Researcher: The target is a bacterial DUF4387 domain-containing protein: MKKVYLKDIAKVLRSKNSGPFEMTLDIIFKNKEDYEKIKGLGIINEDLISRIYNIDREKIITFVYFDAANAIKITIPRLRPQGTVGETDMHAAQQHIPLMFVEVPWE

The starting nanobody, numbered sequentially along its chain, is: EVQLVESGGGLVQPGRSLTLSCAASGSTLINYLVGWYRQAPGKQRELVAAILGDSTVYADSVKGRFTISRDNAKNSIYLQMNSLRPEDTALYYCARSGRVLSVNLYWGQGTQVTVSS

In silico complex, binder last:
Amino acid sequence: MKKVYLKDIAKVLRSKNSGPFEMTLDIIFKNKEDYEKIKGLGIINEDLISRIYNIDREKIITFVYFDAANAIKITIPRLRPQGTVGETDMHAAQQHIPLMFVEVPWE
Amino acid sequence: EVQLVESGGGLVQPGRSLTLSCAASGSTLINYLVGWYRQAPGKQRELVAAILGDSTVYADSVKGRFTISRDNAKNSIYLQMNSLRPEDTALYYCARSGRVLSVNLYWGQGTQVTVSS
């Protein structure tokens, strides 16, 4: 049984601002088989997001497995609102990097 | 608390190479997500490359030209930058995650790379 990183099986893994106070994370899989396998493993869940992003579980705005799109979509509040202090921290499109290195048992 | 010190920046002509170094003290880089980030004037800080164990990720703009590496014995990471372009001009930062996987980062103070004729 091998372990791989999430970045190596996802078709799309990204983050972006979804408003002045929110950030969206998208994980889209190459096909339904991969998506259903990830969904069945249950490794990508609210507890994982809470740990990586240092937020309480109840602060997660949305966490959805979208079967029709073979995707997981997550919306969380931004820890520091973009644009209020200018560009004092990282680009919002880089907040997905820790998710890329999540290990998944994979055959 | 981990302390990170970058070095190796400078002024170089387009097409030339530089190697950046980041030495860590006070804590280990082993088993943490570690990377190089850069910030050009007027722009937000962006990922250049990251490494965890033997696995790496690169920004599209540097893929094939830049290589991140790790020397665990020296508690250091490196960035080999080949075929430098003017758009690579930036302040380059080393960063390590607070936990193995976390958005919270410890930052170095940065080293300047300037690519100009």

Modeller: Every structure and binding effect here, however plausible, is computed rather than measured.

Researcher: In the binder's CDR3, V103 makes a backbone hydrogen bond with target I52 and rests against Y53, L79 and P98. What does V103P do?

Modeller: It ranks far lower, with no reliable binding pose. Proline lacks an amide hydrogen and restricts the backbone, so it probably disrupts the pairing with I52.

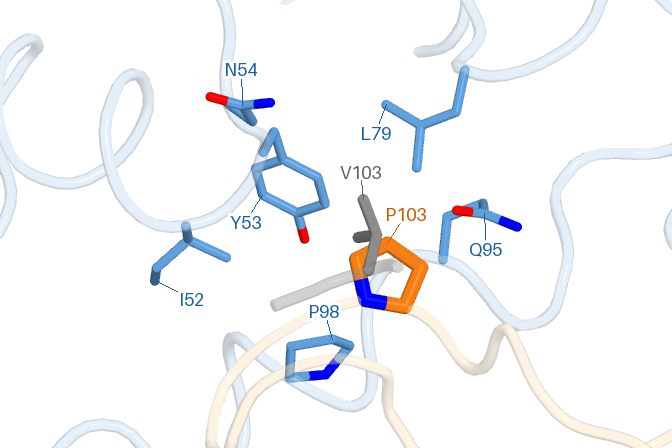
V103P, with the old side chain gray, the new one orange, and target residues including I52, Y53 and P98 blue. In every panel, a dashed line is a polar contact in that particular model; the text counts only contacts that most of the models share.

Researcher: CDR3's R99 hydrogen-bonds to the backbone of target R51. What about reversing its charge with R99D?

Modeller: The prediction is essentially unchanged, so the parent stays. Aspartate makes no steady contact, suggesting that the arginine's bond contributes little.

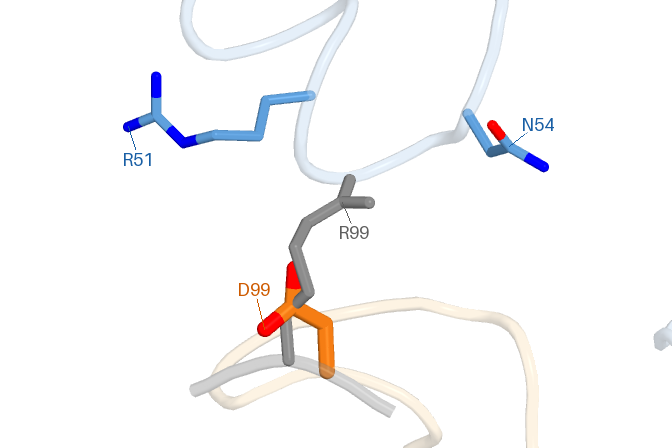
R99D beside target R51 and N54.

Researcher: In CDR2, L52 lies against target F101, while G53 has no stable partner. How do L52Y and G53N fare together?

Modeller: They come out ahead in the prediction, and this mutant becomes the parent. Y52 touches both F101 and Y5 of the target, N53 grazes Y5 and E103, and binder D54 gains a hydrogen bond to Y5. Broader aromatic packing may explain the gain, though neither swap can be credited alone.

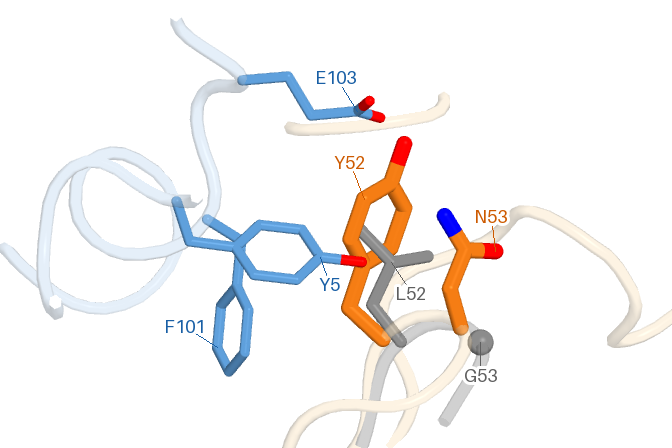
L52Y and G53N with target Y5, F101 and E103.

Researcher: Nearby, binder S55 touches target Y5 and F101 and hydrogen-bonds to K7. What happens with S55G?

Modeller: It is favored by the calculation and carried forward. The backbones of binder G55 and Y52 now both hydrogen-bond to Y5. Glycine's flexibility probably lets the loop settle against that target strand.

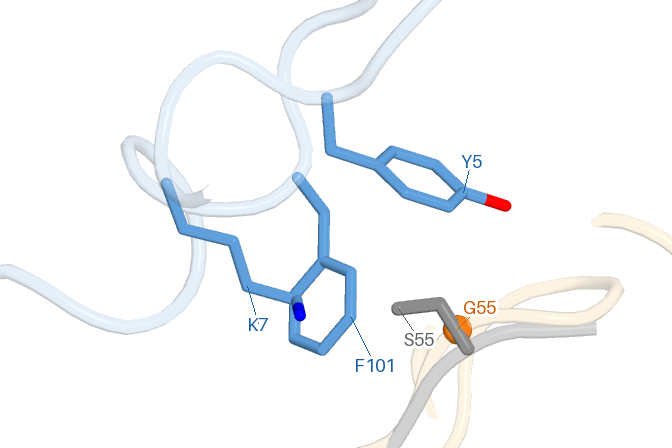
S55G with target Y5, K7 and F101.

Researcher: Binder Y52 has that bond plus its aromatic packing, and CDR3's L101 sits against target P98, F101 and V102. What about Y52T with L101Y?

Modeller: That is a large predicted loss, and no convincing complex emerges. Threonine may be too small to span target Y5 and F101, or tyrosine too bulky for the leucine's site. The pair doesn't separate these possibilities.

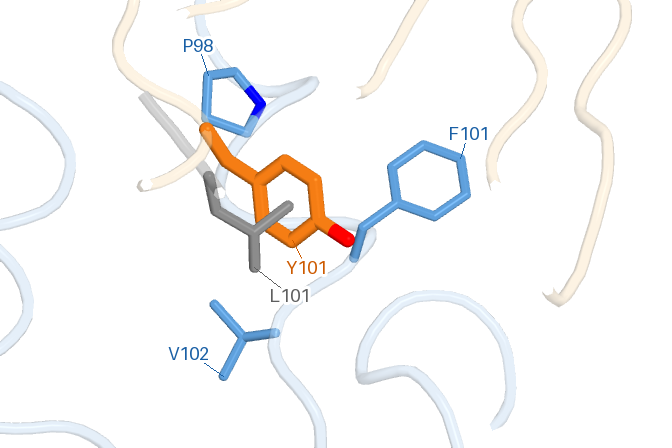
L101Y against target P98, F101 and V102.

Researcher: S102 in CDR3 only brushes target I52 and P98. How does S102L compare?

Modeller: It falls far behind the parent in the prediction. Leucine contacts target N54 instead. Placing a larger, greasy group beside a polar residue may fit this stretch of loop poorly.

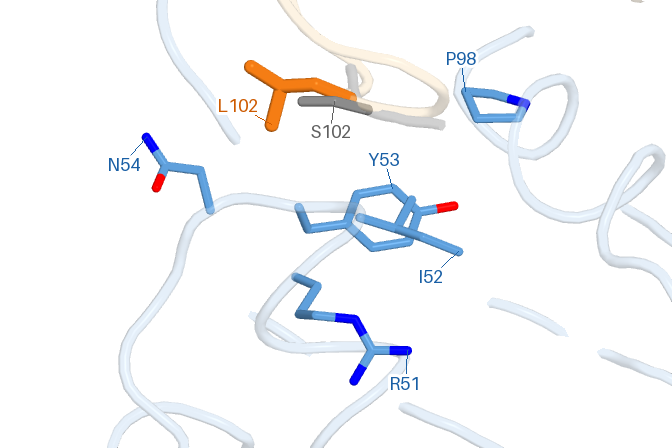
S102L near target I52, N54 and P98.

Researcher: Suppose that serine takes the swap S102D, along with N53D, where the binder's asparagine grazes target Y5 and E103?

Modeller: The calculation strongly disfavors the pair. D53 forms a salt bridge with target K3 but sits near the negative E103. D102 hydrogen-bonds to target N54, while binder V103 loses contact with P98. Repulsion or a disturbed CDR3 could outweigh the new bonds.

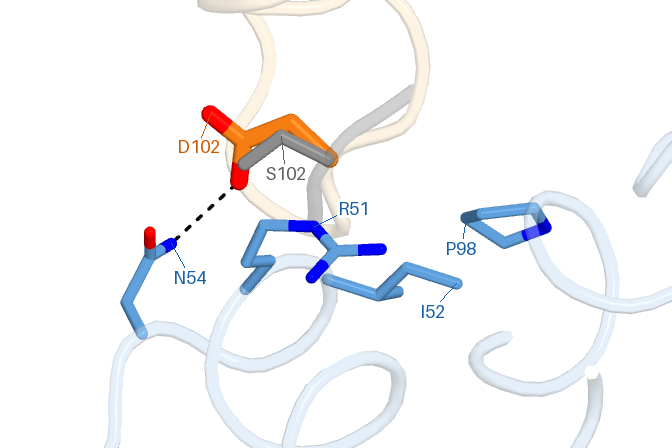
S102D among target R51, I52, N54 and P98.

Researcher: CDR3's N104 has only a glancing contact with target N54. What does N104F do?

Modeller: It is predicted to improve binding and joins the parent. The ring lies against target I97, and binder S102 settles onto I52, although V103 loses its contact with target P98. Covering the hydrophobic I97 is the likely benefit.

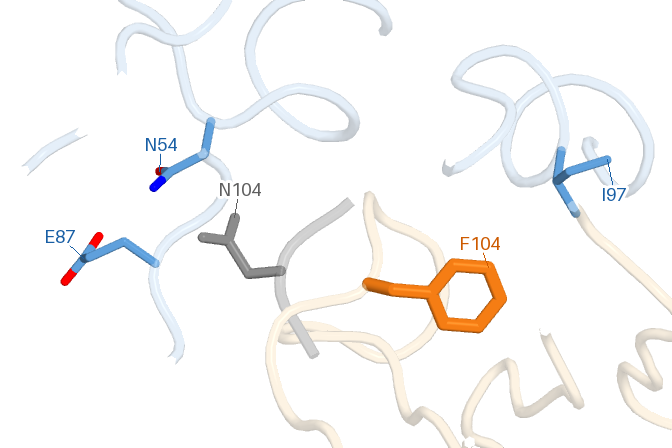
N104F with target N54, E87 and I97.

Researcher: I30 in CDR1 makes no lasting contact with the target. And I30S?

Modeller: It ranks about level, and the parent keeps isoleucine. Serine finds no partner either, as expected for a position outside the interface.

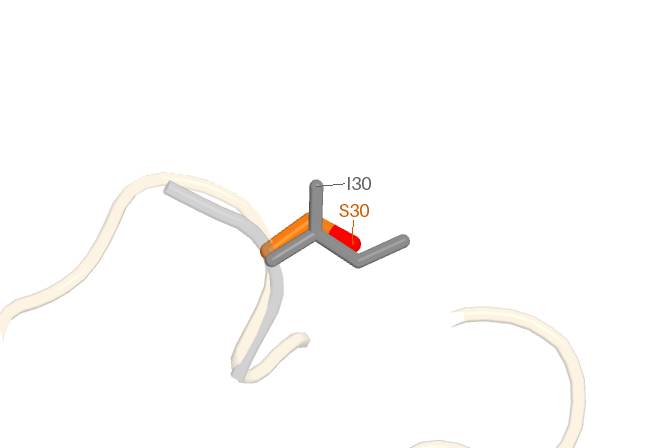
I30S, with no target residue close enough to draw.

Researcher: A50 in CDR2 lightly touches target I97 and F101. What comes of A50W?

Modeller: A large predicted loss. Tryptophan reaches target Q94 and I97, but the binder shifts. Its V100 picks up target Y53 and its S102 picks up Q95, while its L33, L47 and V57 lose P98, I97 and F101, respectively. The big ring seems to wedge the existing packing apart.

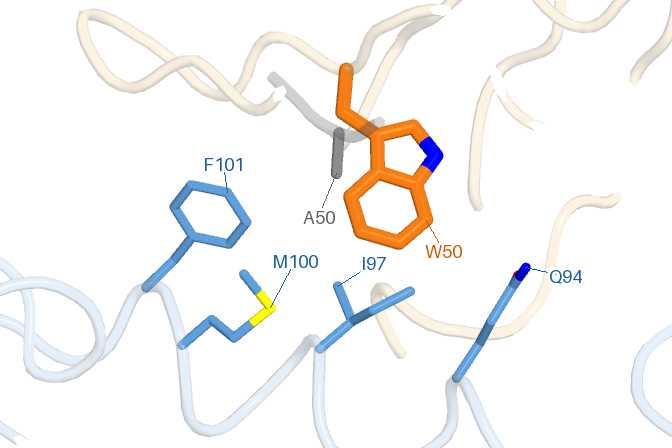
A50W with target Q94, I97, M100 and F101.

Researcher: CDR2's D54 hydrogen-bonds to target Y5. How does D54I fare?

Modeller: It ranks much lower, and the binder cannot be placed with confidence. Isoleucine's side chain cannot make that bond, and its branching may also strain the turn.

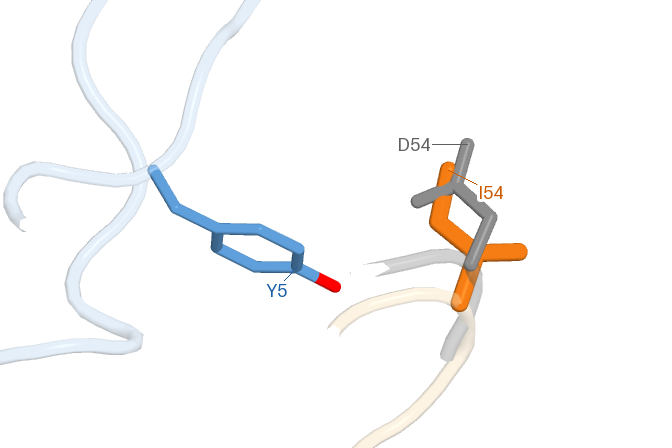
D54I beside target Y5.

Researcher: Binder S102 now rests on target I52. What about S102M?

Modeller: This mutant is heavily disfavored by the calculation and has no dependable pose. Together with the leucine result, that suggests little room here for a larger side chain, even a flexible one.

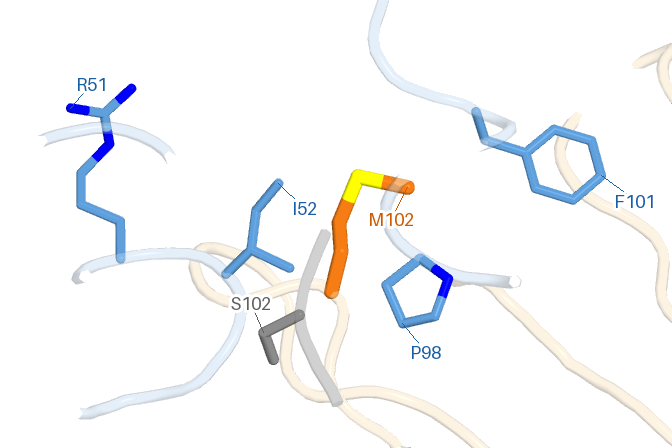
S102M near target R51, I52, P98 and F101.

Researcher: T56 in CDR2 makes a backbone hydrogen bond to target K7. Does T56R change anything?

Modeller: The ranking hardly moves, so the swap is not kept. The bond to K7 survives, presumably because it needs no particular side chain. Binder R45 gains contact with target T88, and D54 a backbone bond to Y5, without evident benefit.

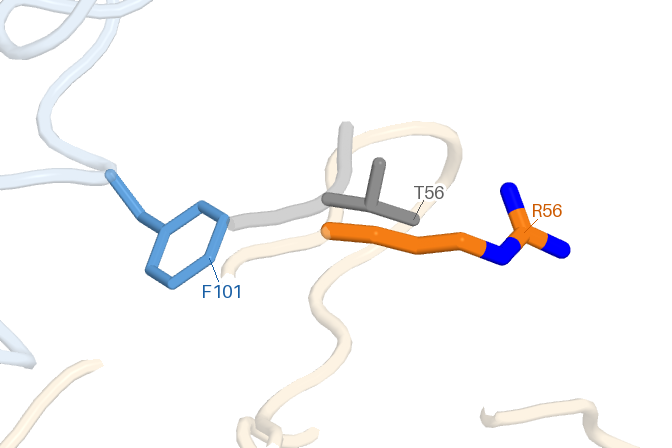
T56R with target F101.

Researcher: Binder Y52 lies against target Y5 and F101, with its backbone bonded to Y5. What does Y52I do on its own?

Modeller: It is predicted to impair binding severely, leaving no well-defined complex. Hydrophobicity alone appears insufficient: a shorter, beta-branched side chain probably cannot reach both rings and may distort the loop.

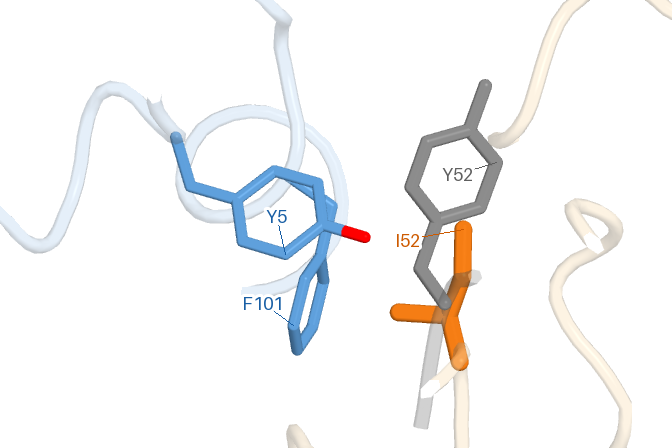
Y52I next to target Y5 and F101.

Researcher: In the same loop, N53 skims target Y5 and E103, and D54 bonds to Y5. How about N53F with D54K?

Modeller: They come out far behind in the prediction, without a trustworthy pose. Losing the aspartate's bond would fit the D54I result, but the phenylalanine could also contribute.

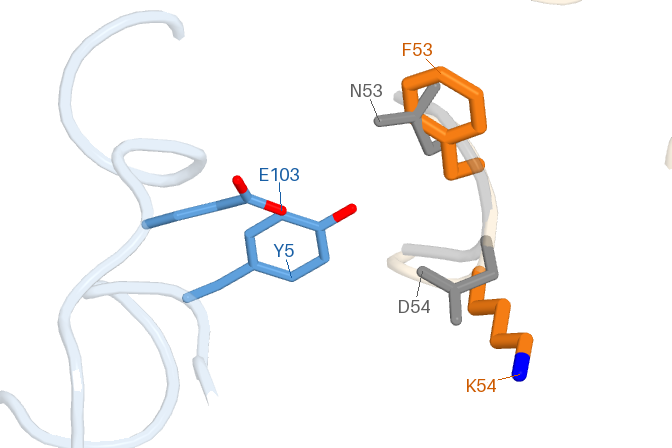
N53F and D54K with target Y5 and E103.

Researcher: Back at binder A50, with its light touch on target I97 and F101, what does A50F give?

Modeller: It ranks far below the parent. The ring contacts both residues, but the pose shifts. CDR3 gains contacts with target Y53, Q95 and P98, while binder L33, L47 and V57 lose the same partners as with tryptophan. Both aromatic rings seem too large for this space.

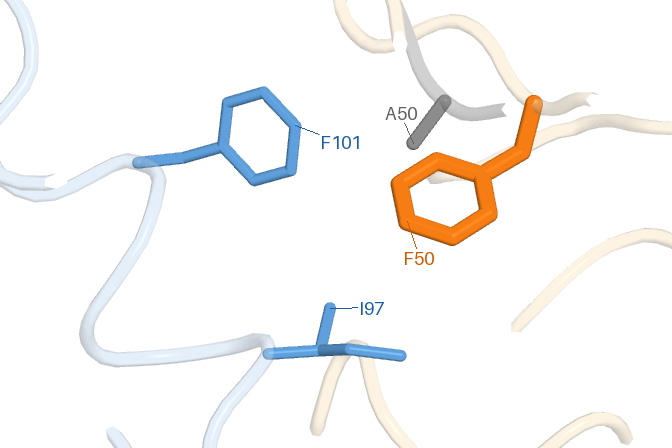
A50F against target I97 and F101.

Researcher: Binder L101 nestles against target P98, F101 and V102. What about its isomer, with L101I?

Modeller: The predicted loss is large, and no pose is reliable. Size and hydrophobicity are nearly unchanged, so shape probably matters: branching closer to the backbone may spoil the fit or the loop's conformation.

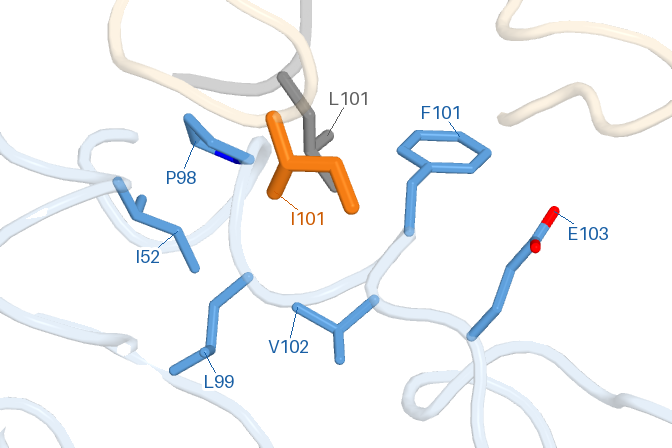
L101I among target residues including P98, F101 and V102.

Researcher: Which design ranks highest overall?

Modeller: The one carrying L52Y, G53N, S55G and N104F. It ranks far above the start and has a confidently predicted interface. Its sequence is: EVQLVESGGGLVQPGRSLTLSCAASGSTLINYLVGWYRQAPGKQRELVAAIYNDGTVYADSVKGRFTISRDNAKNSIYLQMNSLRPEDTALYYCARSGRVLSVFLYWGQGTQVTVSS

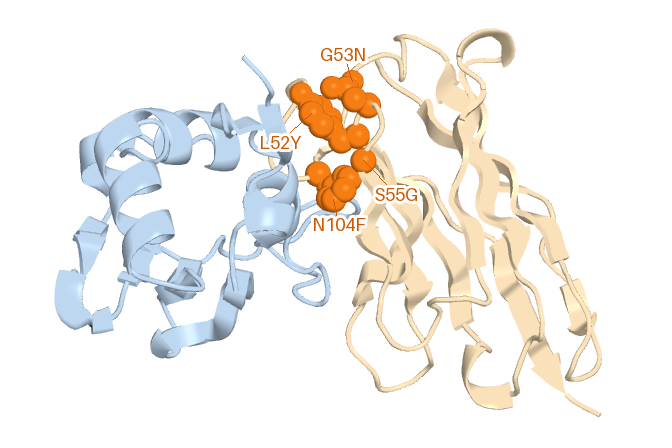
The final complex, with the target pale blue, the binder pale orange, and side chains that differ from the start as orange spheres.

Researcher: So what does this target want from a binder?

Modeller: The predictions favor closely fitted hydrophobic cover over the target helix bearing I97, P98, M100 and F101. The binder supplies this with leucine at 101 and phenylalanine at 104, supported by L33, L47 and V57, while framework Y37 and R45 meet target A93 and M90.

Around target Y5, they favor a CDR2 with tyrosine at 52, a hydrogen-bonding aspartate at 54 and glycine at 55. Beside target I52, they favor a small serine at binder 102 and a residue at 103 whose backbone can pair with it.

Binder positions 30, 56 and 99 tolerate the swaps tried. The calculations argue against aromatic bulk at 50, larger side chains at 102, proline at 103, and isoleucine at 52, 54 or 101. An added contact appears to be a poor trade when it displaces the binder from its packing on the helix.